# Fitting a minibinder to a Bacillaceae flagellar protein

The starting design is a 64-residue minibinder that lays its second helix along the helices of its target, a flagellar protein from Bacillaceae. Every structure and every effect on binding described here is predicted by computation, and none is measured.

Target sequence: MCVWEQFLTVTKELKHTVEQPVTDQNRAGIIADIQKLLAKRDDLLPHLPQPSRSEQELVRAVGNHDLVINQKMEFLFEGLKRDMRNMKKQKKSKQSYTNPYQSISGYDGMYLDHKK

Starting binder sequence: SDDENLTPEERAAKRERIKNAKAMVDDGVPSEDSPSGRALRSQAGDLLYHLRRHRRESALLSLQ

This is the structural model for those sequences.
Amino acid sequence: MCVWEQFLTVTKELKHTVEQPVTDQNRAGIIADIQKLLAKRDDLLPHLPQPSRSEQELVRAVGNHDLVINQKMEFLFEGLKRDMRNMKKQKKSKQSYTNPYQSISGYDGMYLDHKK
Amino acid sequence: SDDENLTPEERAAKRERIKNAKAMVDDGVPSEDSPSGRALRSQAGDLLYHLRRHRRESALLSLQ
């Protein structure tokens, strides 16, 4: 399988992954699969040749799939932001006793690399 | 320490993740300190990083 065909195959897998209905139970798995498939694309990227005339169709297919992938990833991200904002709204009735920005100092778990 | 062993590419990816995490805070996304809040925030940060990276790669590929 040529590198462009391998790249399209991984892109199709990524599209299928993001098209799955998202639940609270499968969200972390979907995000992990996205990372894994993007890493596979990253491994192929430096090896992609200038596409031949026959390979131009593969490049267009990748582009078309990427549009859908981008839309679905945006949808997933916006859903996560809504869920996080809803958690803040639930906590809002108790905000008078705590500074909400104090939780930002605990941001270290977001891979800020303050591991020392 | 582990930071001194990172390649320039790994260091850039780390900085991008930090930038995206800060953007989420600026966008009003709460930094809830509960285990479930930290998990959601970690997932959101990872996904934003993947989304932005995918957009750059897709734009580069469309120039082929």

The binder's Leu40, Ala44, Leu47, Leu48 and Leu51 form a nonpolar stripe facing the target's Met73, Leu76, Phe77, Leu80, Met84 and Met87. Further along the helix, binder residues Arg53, Arg55 and Glu57 form salt bridges with target residues Asp42, Glu74 and Arg41, respectively. The binder's first helix and the loop after it add contacts along one edge.

Each mutant is compared with the reference, meaning the best design so far. At first, this is the starting design.

## The loop and the start of the second helix

S31P is predicted to be tolerated, with binding about unchanged. Neither serine nor proline at this loop position keeps a steady contact with the target, although neighbouring Pro30 loses its contact with the target's Arg85. Proline restricts the backbone, but that seems to offer nothing here, and Ser31 stays.

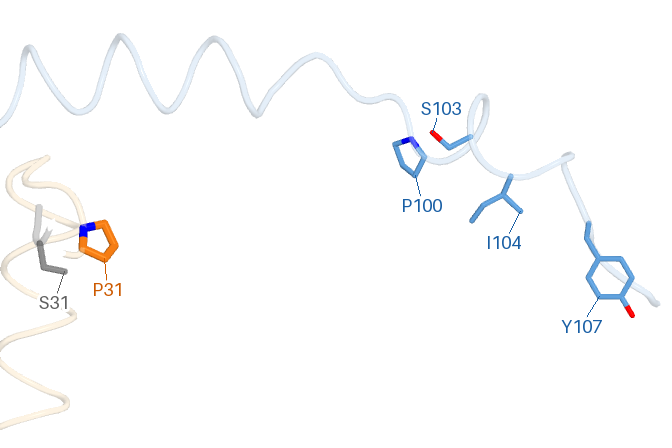
S31P is shown with the old side chain in gray, the new one in orange, and target residues Pro100, Ser103, Ile104 and Tyr107 in blue. Only one of the repeated predictions is pictured each time, with dashes for its possible hydrogen bonds; some don't hold up in repeat predictions, and the text doesn't count them.

The double mutant L40N/L51V is predicted to bind worse. In the reference, Leu40 rests against the target's Met84 and Met87, while Leu51, further along the second helix, meets its Met73 and Glu74. The mutant cannot be placed reliably on the target, so its contacts are unknown. Asparagine brings a polar amide to a greasy patch and valine shortens the reach of the side chain, so either could be responsible. Both leucines stay.

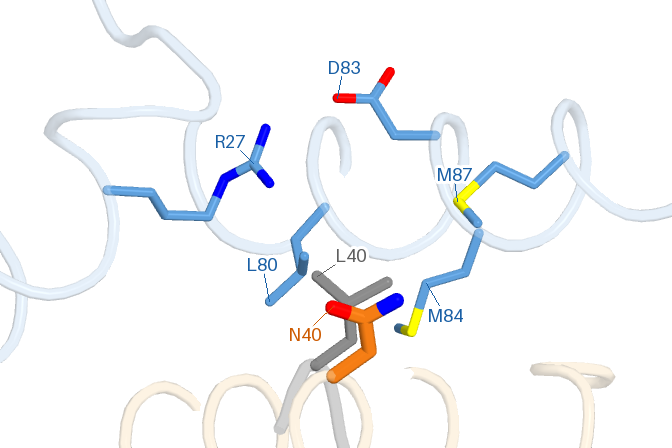
L40N is shown with target residues Arg27, Leu80, Asp83, Met84 and Met87.

With R41W, the modelled interface improves. Both arginine and tryptophan at this second-helix position lie against the target's Met84, and an uncharged ring is plausibly the better partner for methionine. Other contacts shift too: binder Val25 takes over from Asp27 and Val29 at target Lys81, at the cost of a salt bridge. Binder Leu47 also reaches target Ile31, and binder Pro30 leaves target Arg85. This mutant becomes the reference.

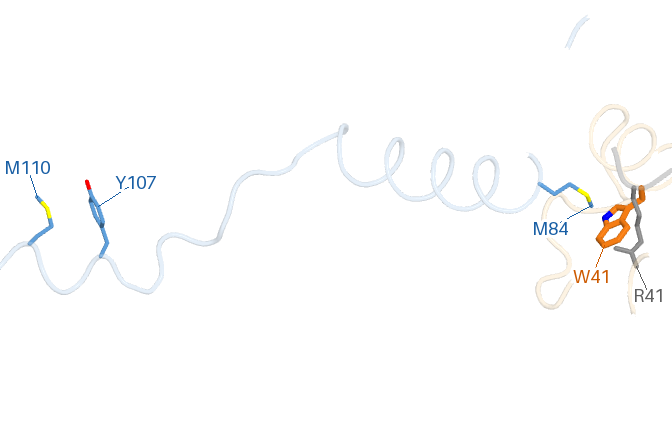
R41W is shown with target residues Met84, Tyr107 and Met110.

## The middle of the nonpolar stripe

L47F/Q64G is predicted to be very damaging. Leu47 sits among the target's Ile31, Leu76 and Phe77, and phenylalanine keeps these neighbours while adding Ile34 and Met73. At the binder's tail, glycine gives up the contact that Gln64 makes with target Trp4. The ring may crowd its site, or the tail contact may matter, and this pair cannot separate the two. Touching more residues does not guarantee a better fit, and neither substitution is kept.

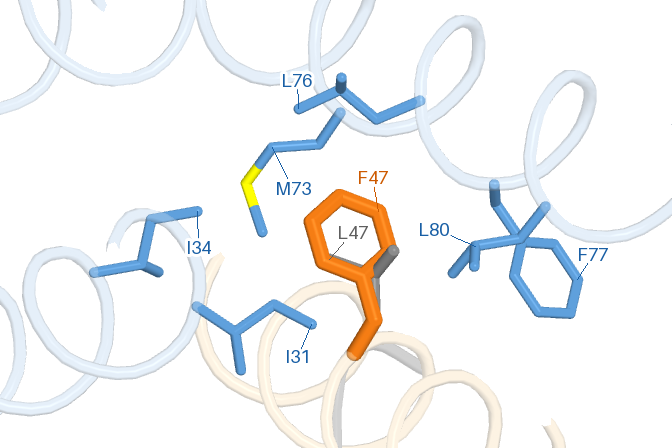
L47F is shown with target residues Ile31, Ile34, Met73, Leu76, Phe77 and Leu80.

With A44I/L48F, the modelled interface deteriorates sharply. In the reference, Ala44 only grazes the target's Phe77, Leu80 and Met84, and Leu48 leans on that same Phe77. No trustworthy bound arrangement emerges for the mutant, which is set aside. Both substitutions add bulk, which suggests that there is little spare room between the helices, though neither can be blamed individually.

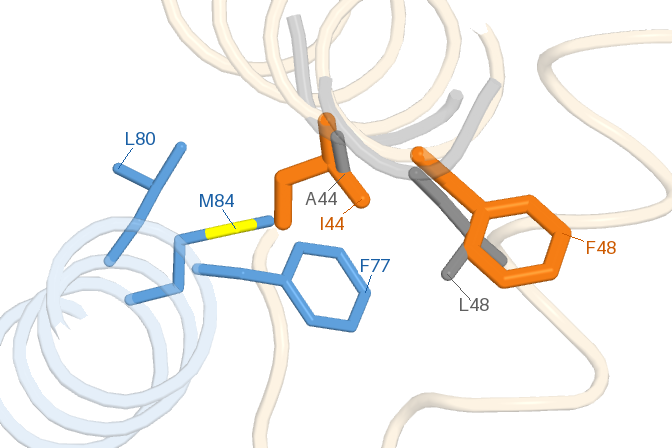
A44I/L48F is shown with target residues Phe77, Leu80 and Met84.

L47Y on its own is expected to hurt binding greatly. Leucine's seat among target Ile31, Leu76 and Phe77 is well defined, whereas the tyrosine mutant's position on the target is uncertain. Tyrosine would bring a large ring and a hydroxyl that needs a hydrogen-bond partner into a nonpolar site. Together with the mutant carrying Phe47, this suggests that the site accommodates leucine better than an aromatic ring. Leu47 remains.

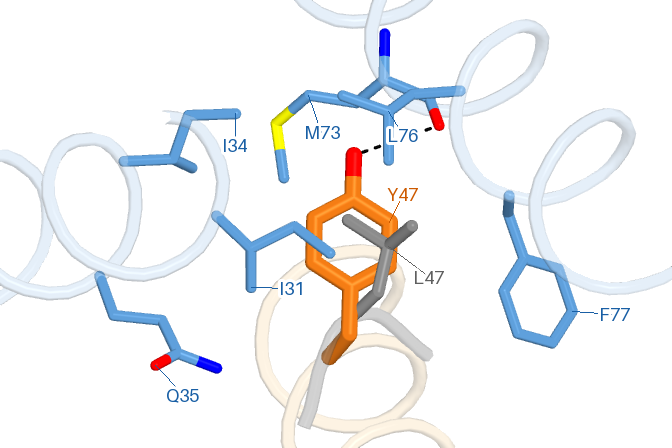
L47Y is shown with target residues Ile31, Ile34, Gln35, Met73, Leu76 and Phe77.

## The polar stretch around the target's Asp42

The predicted effect of E57Q is positive. Glu57, late in the second helix, forms a salt bridge with the target's Arg41 but also lies close to its negatively charged Asp42. Glutamine hydrogen-bonds to both, as well as to the backbone of target Leu38, and rests against target Leu45. The likely explanation is that a neutral amide, able to donate and accept hydrogen bonds, suits this mixed-charge patch and removes the repulsion. E57Q joins R41W in the reference.

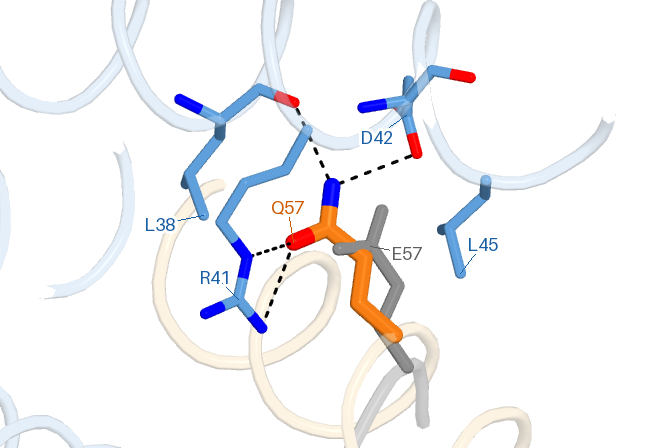
E57Q is shown with target residues Leu38, Arg41, Asp42 and Leu45.

One helical turn earlier, R53N leaves predicted binding about the same. Arg53 contacts the target's Leu38 and Ala39 and pairs with its Asp42, while the shorter asparagine only brushes Leu38 and Asp42. In the mutant, the binder's Arg56 forms a salt bridge with Asp42 instead, which may make up for the loss. The reference keeps Arg53.

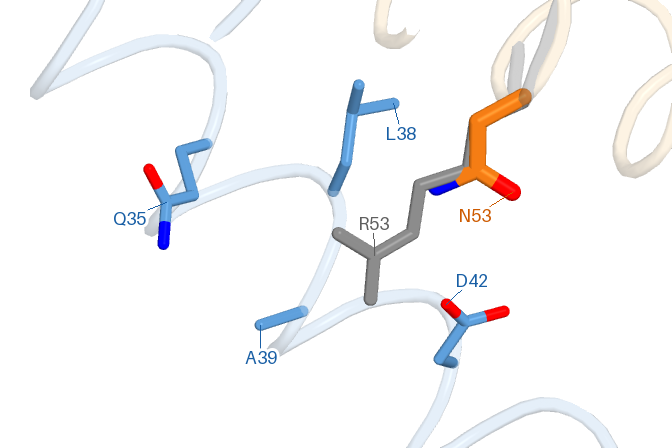
R53N is shown with target residues Gln35, Leu38, Ala39 and Asp42.

H54R/Q57V is predicted to bind far worse. His54 nestles among the target's Leu38, Asp66, Ile69, Asn70 and Met73, with a hydrogen bond to Asp66. The mutant has no dependable placement, so any explanation rests on chemistry. Arginine may be too long for the histidine's site, and valine cannot make the side-chain hydrogen bonds of Gln57. Either or both could account for the result, and the reference is unchanged.

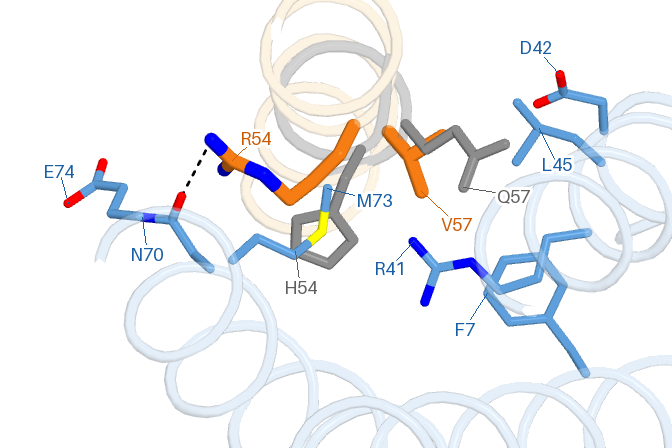
H54R/Q57V is shown with target residues Phe7, Arg41, Asp42, Leu45, Asn70, Met73 and Glu74.

H50W is predicted to be tolerated. His50, midway along the second helix, lies against the target's Ile34, Gln35 and Leu38. Tryptophan trades Ile34 for Ala39 and adds a hydrogen bond to Gln35, while binder Arg53 loses its contacts with Leu38 and Ala39. The gains and losses may cancel, and the substitution is not carried forward.

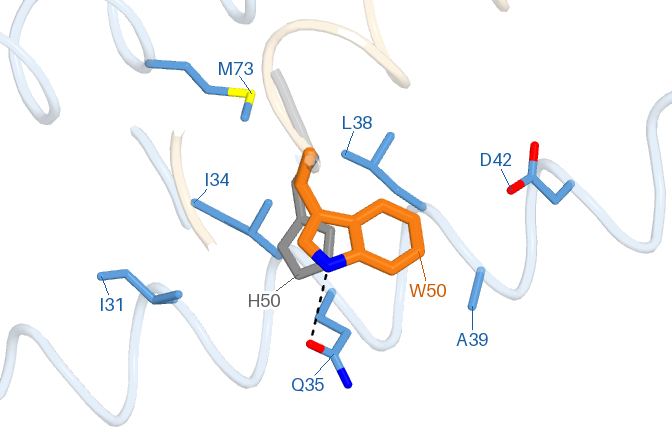
H50W is shown with target residues including Ile34, Gln35, Leu38 and Ala39.

## The edge along the target's Phe77, Met84 and Met87

L40F makes little difference to predicted binding. Phenylalanine keeps leucine's contacts with target Met84 and Met87 and extends to Leu80 and Asp83. Meanwhile, binder Val25 and Ala44 lose touch with Met84, and binder Gln43 loses a hydrogen bond to target Arg27. The larger ring seems to gain contact at its neighbours' expense, and Leu40 is retained.

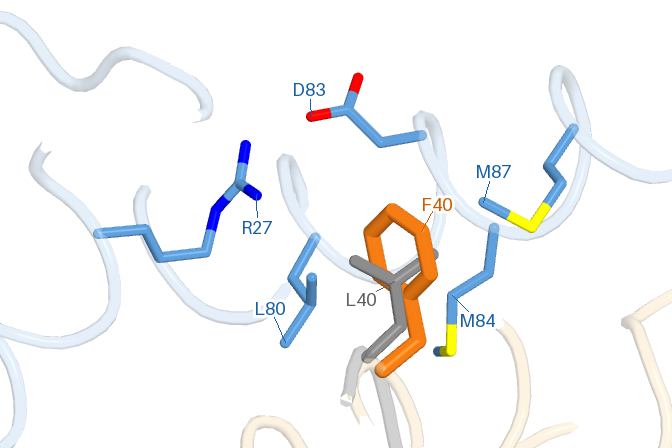
L40F is shown with target residues Arg27, Leu80, Asp83, Met84 and Met87.

In the first helix, M24I is expected neither to help nor to hurt. Methionine and isoleucine both touch the target's Phe77, so either nonpolar side chain appears adequate. Binder Val25, Pro30 and Ala44 lose contacts with target Met84 or Met87 without an evident cost. Met24 stays.

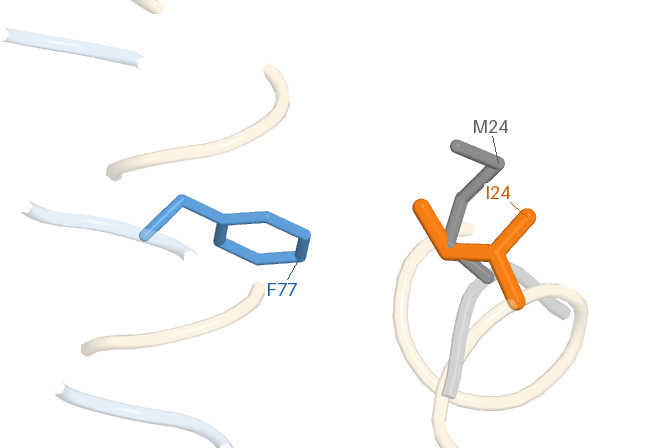
M24I is shown with target residue Phe77.

The predicted effect of V29D/S36F is neutral. In the loop, Val29 touches the target's Met84, whereas aspartate only skims its Lys88. Early in the second helix, phenylalanine makes fuller contact with target Met87 than Ser36 does, but binder Pro30 loses both methionines. Nonpolar contact may simply have moved from loop to helix, and neither substitution is adopted.

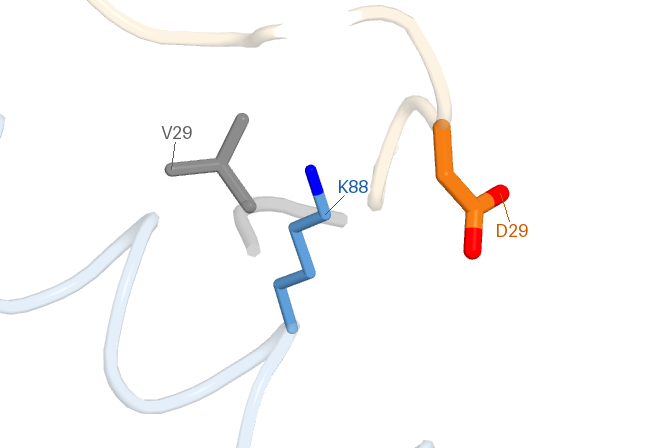
V29D is shown with target residue Lys88, with the old binder laid onto the new pose.

With L40M, the modelled interface is about as good as before. Methionine holds on to target Met84 and Met87 and adds Asp83, while binder Val25 loses Met84 and binder Gln43 loses its hydrogen bond to target Arg27. Leucine, phenylalanine and methionine thus fare alike, suggesting that position 40 accepts sizeable nonpolar side chains of various shapes. The reference keeps leucine.

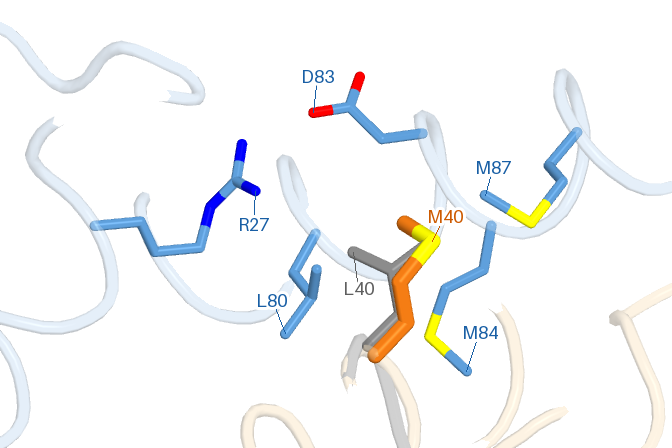
L40M is shown with target residues Arg27, Leu80, Asp83, Met84 and Met87.

## The flanks of the nonpolar stripe

G28D/H50L is predicted to bind about as well as the reference. Gly28, in the loop, makes only glancing contact with the target's Arg85 and Lys88, and aspartate there forms a salt bridge with its Lys92. Leu50 meets the same target residues as histidine: Ile34, Gln35 and Leu38. Salt bridges at an interface's edge often add little because water competes for the charges, though the two substitutions could also offset each other. The pair is not kept.

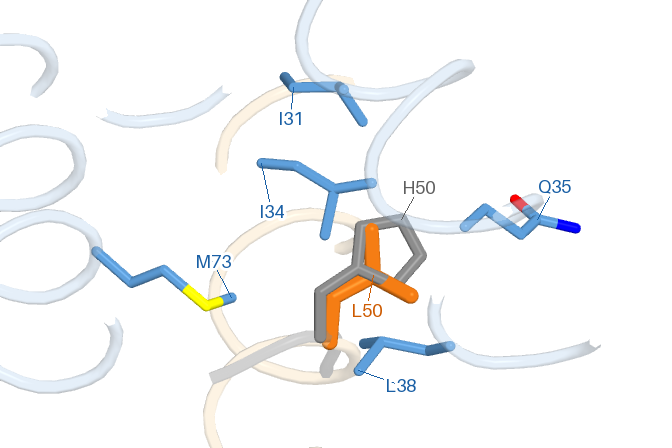
H50L, from G28D/H50L, is shown with target residues Ile31, Ile34, Gln35, Leu38 and Met73.

W41L/H50L is predicted to be advantageous. Leu41 touches target Met84 just as tryptophan does, and Leu50 preserves the contacts with target Ile34, Gln35 and Leu38. Nearby, binder Leu40 gains target Asp83 and binder Gln43 gains target Leu80, while binder Arg53 loses target Ala39. The substituted positions keep their partners, so their contacts do not explain the gain. Leucine favors helices and may let this one settle more snugly, but neither substitution is tested alone. Both enter the reference.

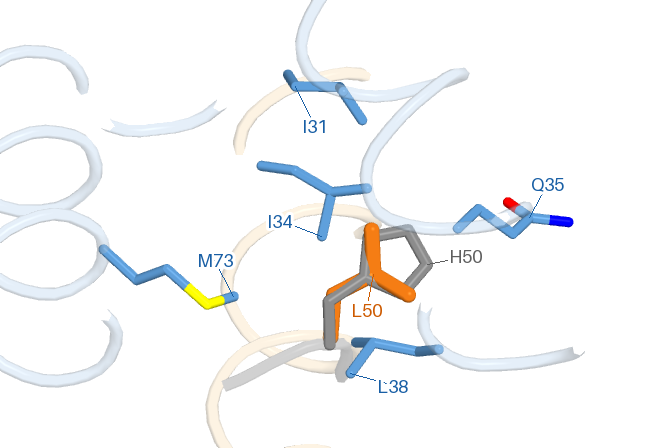
H50L, from W41L/H50L, is shown with target residues Ile31, Ile34, Gln35, Leu38 and Met73.

## The interface as a whole

The best design of the series differs from the start by R41L/H50L/E57Q. It is predicted to bind far better than the starting design, and its interface is modelled with confidence.

Final binder sequence: SDDENLTPEERAAKRERIKNAKAMVDDGVPSEDSPSGRALLSQAGDLLYLLRRHRRQSALLSLQ

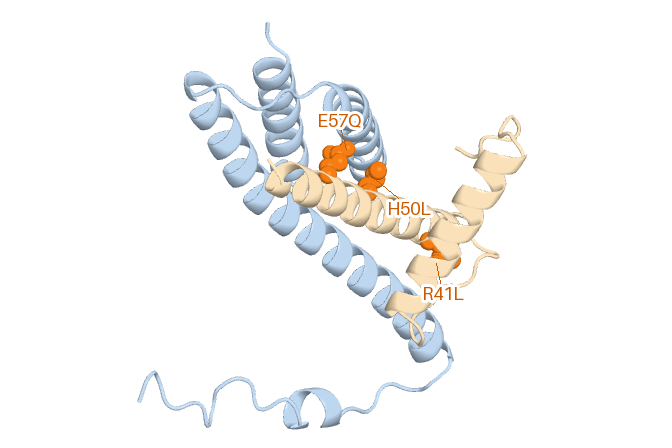
The final complex is shown with the target in pale blue, the binder in pale orange, and the side chains that differ from the start as orange spheres.

Against this target, the predictions favor a helix with a mostly aliphatic face. At its centre, the binder's small Ala44 and its Leu47, Leu48 and Leu51 cover the target surface formed by Ile31 and the stretch from Met73 to Met84. Binder position 40 accepts leucine, methionine or phenylalanine. Position 41 does better with a nonpolar side chain than with arginine, and leucines at both 41 and 50 are the best combination tried.

In the polar stretch, the predictions favor a neutral hydrogen-bonding glutamine at binder position 57, facing the target's Arg41 and Asp42, with the binder's His54 retained beside target Asp66. Binder positions 24 and 53 and the loop tolerate the substitutions tried, without a predicted gain.

The clearest things to avoid are tyrosine at position 47 and a negative charge at 57. The predictions also disfavor L47F/Q64G, added bulk at 44 and 48 together, L40N/L51V and H54R/Q57V, although the share of each substitution within these pairs is unknown.